Side-chain edits in a minibinder for a mimivirus beta-grasp domain

We begin with a helical minibinder of 93 residues, modelled lying against the strands and loops of its target, the GS beta-grasp domain of a putative glutamine synthetase from Acanthamoeba polyphaga mimivirus. Every structure and binding outcome here is a computer prediction, not a measurement.

Target sequence: SIIEYVWIGGNGELRSKTRVLYSSIMTGYKLSDIPVWNYDGSSTNQANGSSSEVFLYPRNIYRCPFRRNVNGVIVICDTYDVNG

Starting design: QSIMEQFVAAILNSLKNKLSGKVLAALAKGLREFGEYGPPSFKEVEKASIIFVMLAFREAKGKDDESKKDIRIAERVVRKHHKTYKKKVKKNQ

The predicted pose of the binder on its target:
């Protein structure tokens, strides 16, 4: 399945990052199947200091209604810096 | 018409002059699915609806054309109708 992590950036903008999770990992449309992910938060003003890594914690999972021909999944995330 | 359908219809009507019928239909489908995995909280409905309206604008305009105006429209439209949704849900309990 194509999993799109979606969150709101530091300036209020919609941000997303996409990965593929195969059916051996995705046993259904369960939130618990979706791993925590990360990205470089310096580009979105969501991290300061010596570490720019921002963690994407899945909170809700939905089927993507906009891309009918792909088995797309939207995961709404909270973001946390390295200090949690 | 259920309270959730009234909420969805209100959002679509507020956006009918900003999004194509195809994008509105997809948005409606997405908004209707919030209860599929159990009853959503008021905060879940609000946050997810704002994000889905933003995703609809992205679908209509492409990722490179996202604007702060569209973000503000999504927030304003959803919050307006979410207040009505909340009131109706509480009255019906």
């Amino acid at each position: 399945s194509i999993i799109e992590y979606v969150w709101i950036g530091g300036n209020g903008e919609l941000r997303s990052k996409t990965r593929v999770l195969y059916s051996s990992i995705m046993t259904g449309y369960k939130l618990s199947d979706i791993p925590v992910w990360n990205y470089d938060g310096s580009s979105t003003n969501q991290a300061n200091g010596s570490s720019s890594e921002v963690f994407l914690y899945p909170r809700n999972i939905y089927r993507c209604p906009f891309r009918r021909n792909v088995n797309g999944v939207i995961v709404i995330c909270d973001t946390y810096d390295v200090n949690g | 018409q259920s309270i959730m359908e009234q909420f969805v219809a209100a959002i679509l009507n507020s956006l009918k002059n900003k999004l194509s019928g195809k994008v509105l239909a997809a948005l409606a489908k997405g908004l209707r699915e919030f209860g599929e995995y159990g009853p959503p909280s008021f905060k879940e409905v609000e946050k997810a609806s704002i994000i889905f309206v933003m995703l609809a604008f992205r679908e209509a305009k492409g990722k490179d054309d996202e604007s702060k105006k569209d973000i503000r429209i999504a927030e304003r439209v959803v919050r307006k109708h979410h207040k009505t949704y909340k009131k109706k849900v509480k009255k019906n309990q």

The binder's third helix supplies most of the interface. Its Ala48, Ile51, Phe52, Met54 and Leu55 cover a largely hydrophobic surface formed by target Ile8, Leu14, Tyr62, Pro65, Phe66, Ile74 and Ile76. On either side, binder Lys47 and Arg58 form salt bridges with target Asp78 and Glu4, respectively. The second helix lies alongside, over target Tyr62, Pro65 and Phe66, while a loop and the fourth helix reach target Leu14 and Glu13. Each round edits the best design so far, the working design, and is judged against it.

Round 1. Ala26→Ile, in the second helix, ranks worse. Isoleucine rests on target Pro65 and Phe66 just as alanine does, but elsewhere binder Lys47 loses its salt bridge and Arg58 its hydrogen bond to target Ser16. A side chain that branches so near the backbone may nudge the binder out of position. We keep alanine.

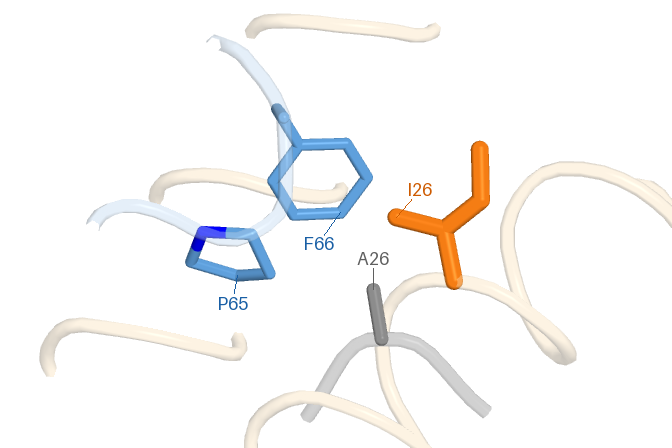
Ala26→Ile beside target Pro65 and Phe66, with the old side chain gray, the new one orange and target residues blue. In every panel, a dashed line is a polar contact in that particular model; the text goes by what most predictions agree on, which may be fewer bonds.

Round 2. Glu33→Trp + Phe52→Leu + Met54→Tyr + Leu55→Tyr is predicted to diminish binding sharply, and is set aside. Beforehand, Glu33 only grazes target Arg63, while the other three sit on the central hydrophobic surface. Afterwards the binder cannot be placed reliably, so we have no new contacts to read. Two bulky tyrosines could crowd the interface, but no single edit can be blamed.

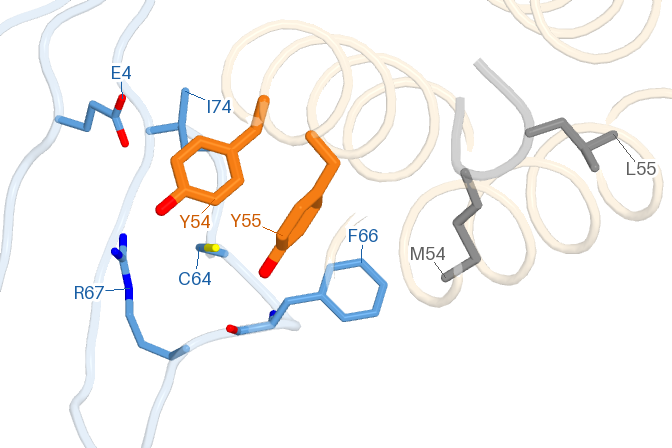
Met54→Tyr + Leu55→Tyr, with the old binder laid onto the new pose, near target Glu4, Cys64, Phe66, Arg67 and Ile74.

Round 3. With Arg58→Lys, in the third helix, predicted binding is reduced. Arginine pairs with target Glu4 and hydrogen-bonds to Ser16, whereas lysine hardly reaches either. The charge is the same, so the difference probably lies in arginine's length and its broad guanidinium group, which can serve two partners at once. Arg58 stays.

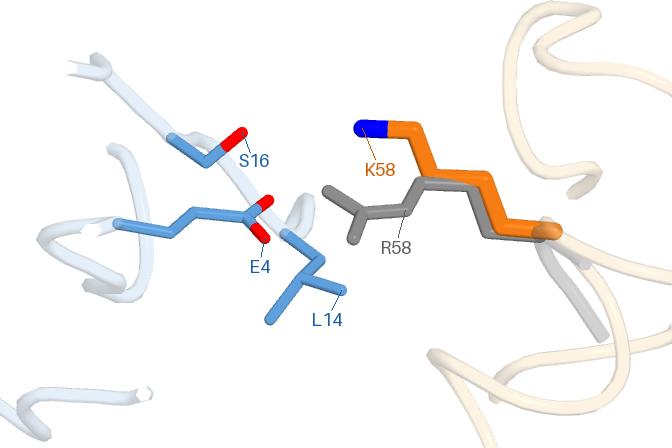
Arg58→Lys with target Glu4, Leu14 and Ser16.

Round 4. Phe34→Met leaves predicted binding essentially unchanged. Either side chain leans from the second helix onto target Tyr62, suggesting that this contact does not need a ring. Elsewhere, binder Ile51 gains packing on target Val6 and Ile8, while binder Arg58 loses its hydrogen bond. The working design is unaltered.

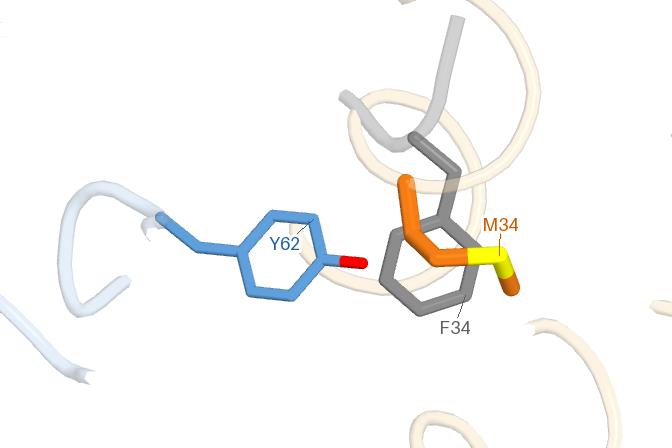
Phe34→Met next to target Tyr62.

Round 5. Ala48→Ile + Glu75→Tyr ranks slightly better. On the third helix, Ala48 touches only target Tyr62, and isoleucine extends to Ile76 as well. On the fourth, Glu75 has no lasting partner, and tyrosine hydrogen-bonds to the backbone of target Gly12. Fuller hydrophobic packing, the new polar contact or both could account for the gain. We carry both edits forward.

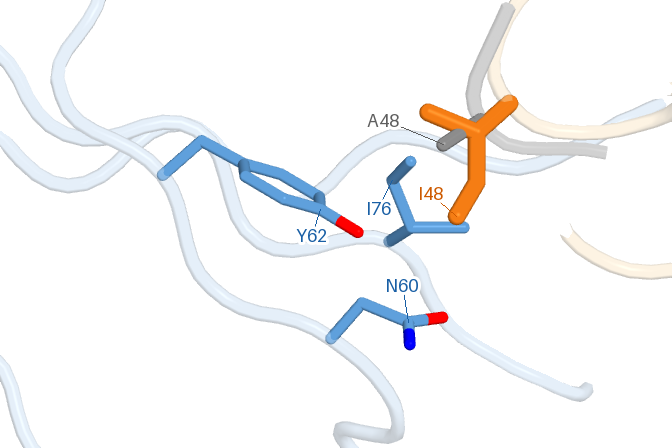
Ala48→Ile among target Asn60, Tyr62 and Ile76.

Round 6. Lys63→Glu, in the loop after the third helix, ranks about the same. Lysine makes no persistent contact with the target. Glutamate finds a salt bridge with target Arg67 but also comes close to the negative target Glu4, so attraction and repulsion may cancel. We leave this edit behind.

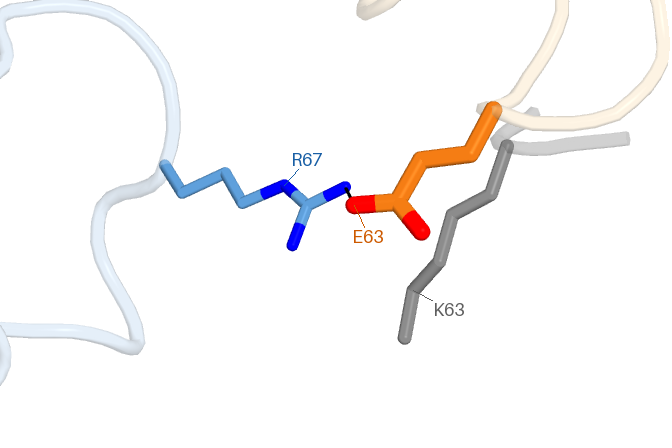
Lys63→Glu with target Arg67.

Round 7. The variant with Leu27→Met is expected to be a far weaker binder. Leu27, in the second helix, merely brushes target Phe66, and with methionine no dependable pose emerges. The contacts do not explain so large a loss, though leucine may help hold the binder's own helices together. It remains in place.

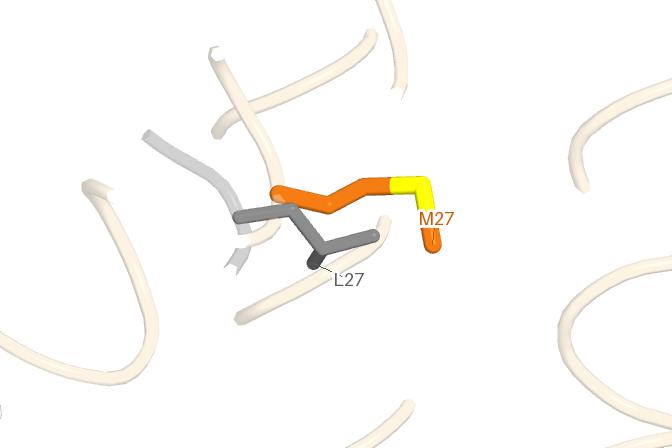
Leu27→Met, with the old binder laid onto the new pose and no target residue near enough to draw.

Round 8. Phe52→Trp is predicted to boost binding. From the middle of the third helix, phenylalanine covers target Tyr62 and Pro65. Tryptophan keeps both and adds target Phe66, Ile74 and Ile76, although binder Ile48 gives up its contact with Tyr62. The larger indole ring appears to fill this hydrophobic patch more completely. Because the edit comes alone, we can credit it, and it joins the working design.

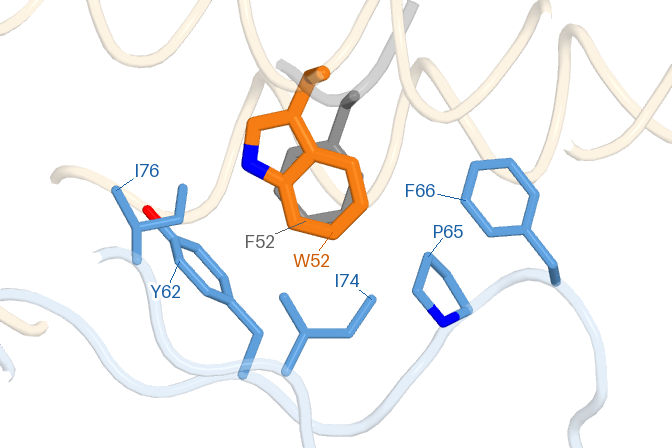
Phe52→Trp among target Tyr62, Pro65, Phe66, Ile74 and Ile76.

Round 9. With Lys29→Glu + Tyr37→Lys + Glu66→Val + Ile71→Gln, predicted binding is slightly improved. Position 29 stays on target Pro65, but a positive charge next to target Arg68 becomes a negative one that forms a salt bridge. Val66 settles on target Leu14, which glutamate only skims. Gln71 keeps isoleucine's contact with target Glu13, and its amide adds hydrogen bonds to the backbone of Asn11 and Gly12. Lys37, however, loses the tyrosine's packing and backbone hydrogen bond at target Ile61. The small net gain may reflect this trade, whose parts we cannot separate. All four edits are kept.

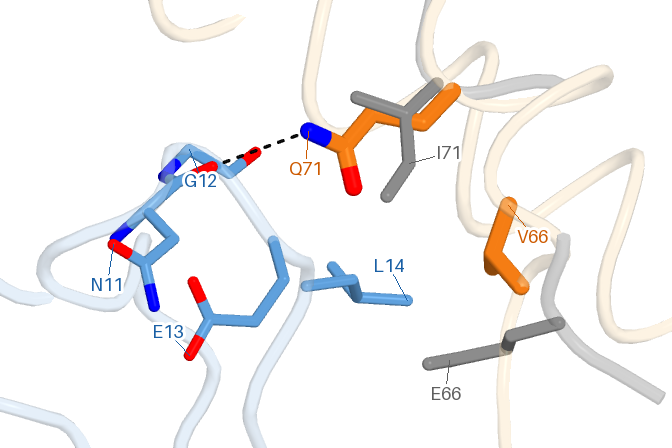
Ile71→Gln + Glu66→Val along target Asn11, Gly12, Glu13 and Leu14.

Round 10. Ala26→Leu makes no appreciable difference to predicted binding. Leucine has the same partners as alanine, target Pro65 and Phe66. The second helix picks up some contacts, while binder Trp52 loses target Ile74 and binder Leu55 loses target Phe66. Taken with round 1, this suggests that extra bulk here mostly shifts contacts around. Ala26 stays.

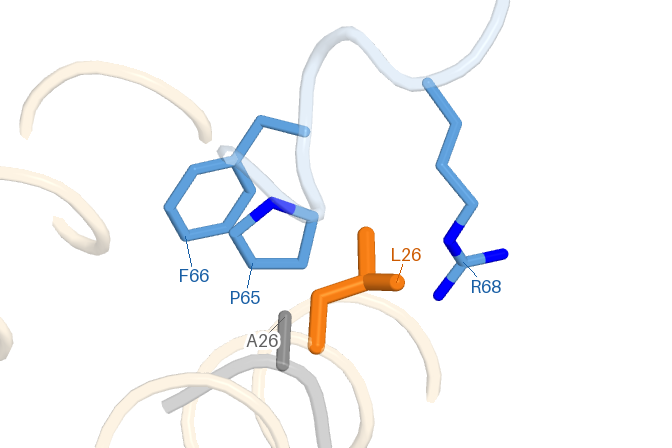
Ala26→Leu beside target Pro65, Phe66 and Arg68.

Round 11. Tyr75→Gln ranks worse. Tyrosine both lies against target Gly12 and hydrogen-bonds to its backbone, while glutamine scarcely meets it. Nearby, binder Gln71 loses its bond to target Asn11. Glycine leaves the backbone exposed, and a long, flat ring tipped with a hydroxyl seems well suited to it. We retain Tyr75.

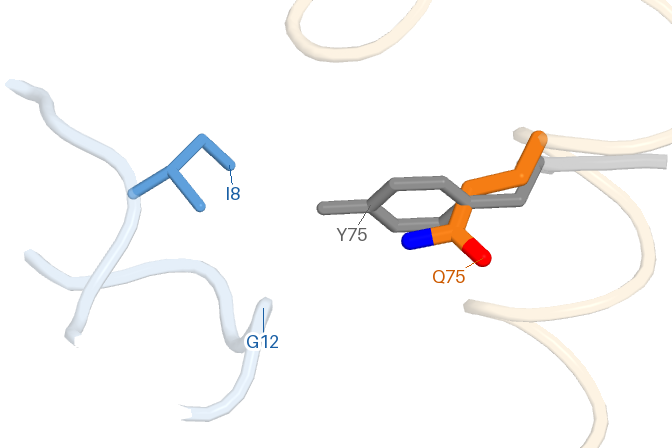
Tyr75→Gln with target Ile8 and Gly12.

Round 12. Phe34→Met, made on the current working design, ranks slightly better. By now phenylalanine has only glancing contact with target Asn60 and Tyr62, and flexible methionine restores packing on Tyr62. In round 4 that packing is already present, which may be why the same edit is neutral there. This time Met34 goes forward.

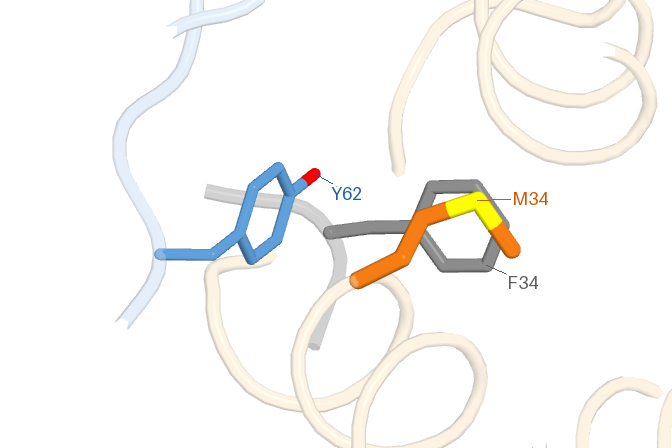
Phe34→Met with target Tyr62.

Round 13. With Lys47→Arg + Trp52→His, predicted binding is about level. Arginine reproduces lysine's salt bridge to target Asp78 and its hydrogen bond to the backbone of Cys77. Histidine holds target Tyr62 but lets go of Pro65, Phe66 and Ile74. New contacts elsewhere, including binder Ile51 on target Val6, may compensate, but the contacts do not fully explain the tie. Neither edit is adopted.

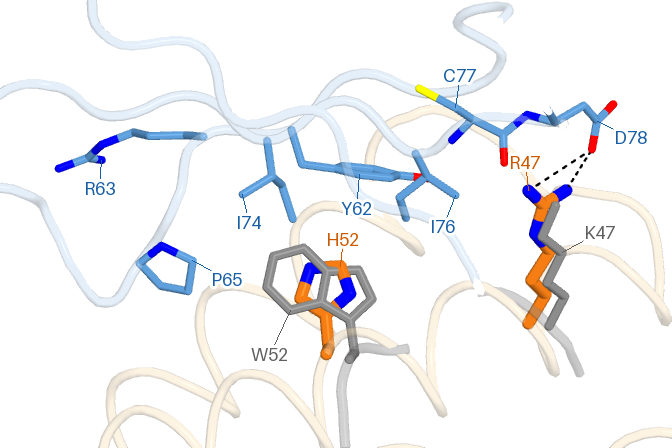
Trp52→His + Lys47→Arg with target residues including Tyr62, Pro65, Ile74, Cys77 and Asp78.

Round 14. Trp52→Ile + Val66→Tyr is expected to give a slightly weaker binder. Isoleucine trades the tryptophan's broad footprint for a faint touch on target Phe66, while Tyr66 sits on target Leu14 as valine does. Binder Glu59 also loses a salt bridge to target Arg67. Reduced packing at position 52 is a plausible cause, but the edits come together, and round 13 sheds similar contacts without penalty. We keep Trp52 and Val66.

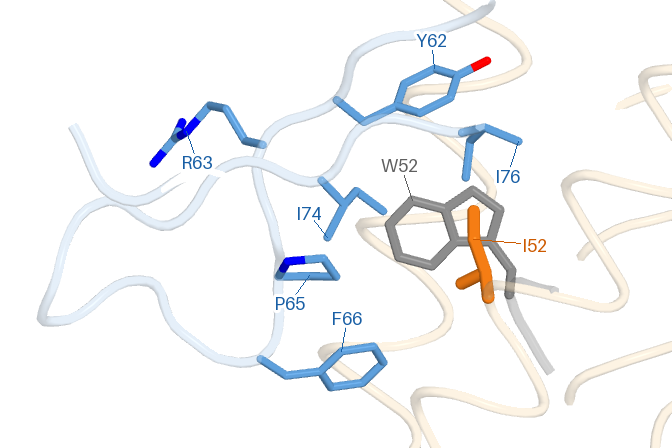
Trp52→Ile among target Tyr62, Arg63, Pro65, Phe66, Ile74 and Ile76.

Round 15. Gly30→Phe + Ile48→Tyr + Leu55→Trp + Gln71→Asn is predicted to diminish binding. Where glycine offers almost nothing, Phe30 meets target Tyr62, Cys64, Pro65 and Ile74, and Tyr48 keeps isoleucine's contacts with target Asn60 and Ile76. But Trp55 loses target Leu14, the shorter Asn71 misses the backbone of target Asn11 and Gly12, and binder Glu29 loses its salt bridge. The added rings may displace more than they contribute, though no edit is isolated. None is carried forward.

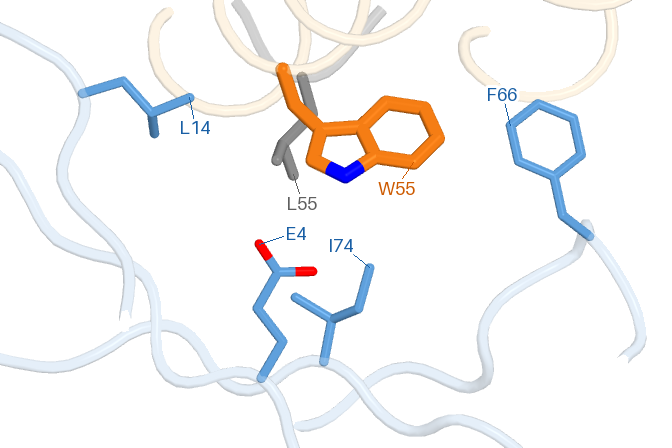
Leu55→Trp with target Glu4, Leu14, Phe66 and Ile74.

The best design overall is the one from round 12, which ranks far better than the start. It carries Lys29→Glu + Phe34→Met + Tyr37→Lys + Ala48→Ile + Phe52→Trp + Glu66→Val + Ile71→Gln + Glu75→Tyr.

Final design: QSIMEQFVAAILNSLKNKLSGKVLAALAEGLREMGEKGPPSFKEVEKISIIWVMLAFREAKGKDDVSKKDQRIAYRVVRKHHKTYKKKVKKNQ

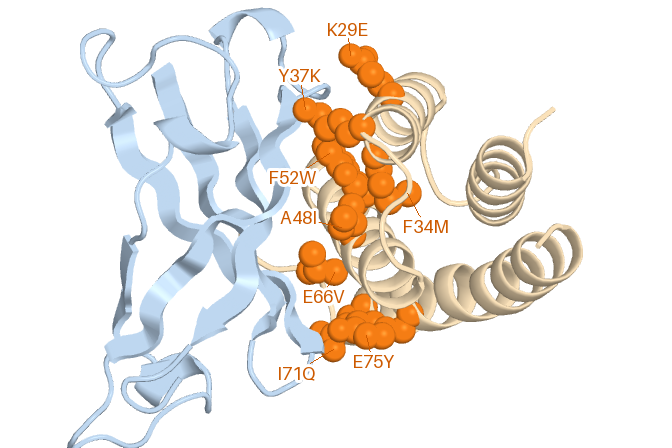
The whole final complex, with the target pale blue, the binder pale orange and the side chains that differ from the start as orange spheres.

So what does this target want? The predictions favor a hydrophobic third helix, with isoleucines at binder positions 48 and 51 over target Ile76, and binder Met54 and Leu55 over target Leu14. At position 52 they favor a ring facing target Tyr62 and its neighbors: tryptophan outranks phenylalanine, and histidine keeps level when accompanied by Arg47. From the second helix, a small Ala26 is enough, and Met34 helps modestly in the final setting.

Around that center, the predictions favor polar side chains with suitable charge and reach. Binder Arg58 meets target Glu4 and Ser16, a positive residue at 47 meets target Asp78, and binder Glu29 meets target Arg68. Binder Gln71 and Tyr75 engage the target backbone around Gly12. Of these, only Arg58 and Tyr75 are supported by single edits. The changes to avoid are shortening those two, putting isoleucine at 26 and exchanging Leu27 for methionine. Large aromatics at 54 and 55 also look unfavorable, though we see them only alongside other edits.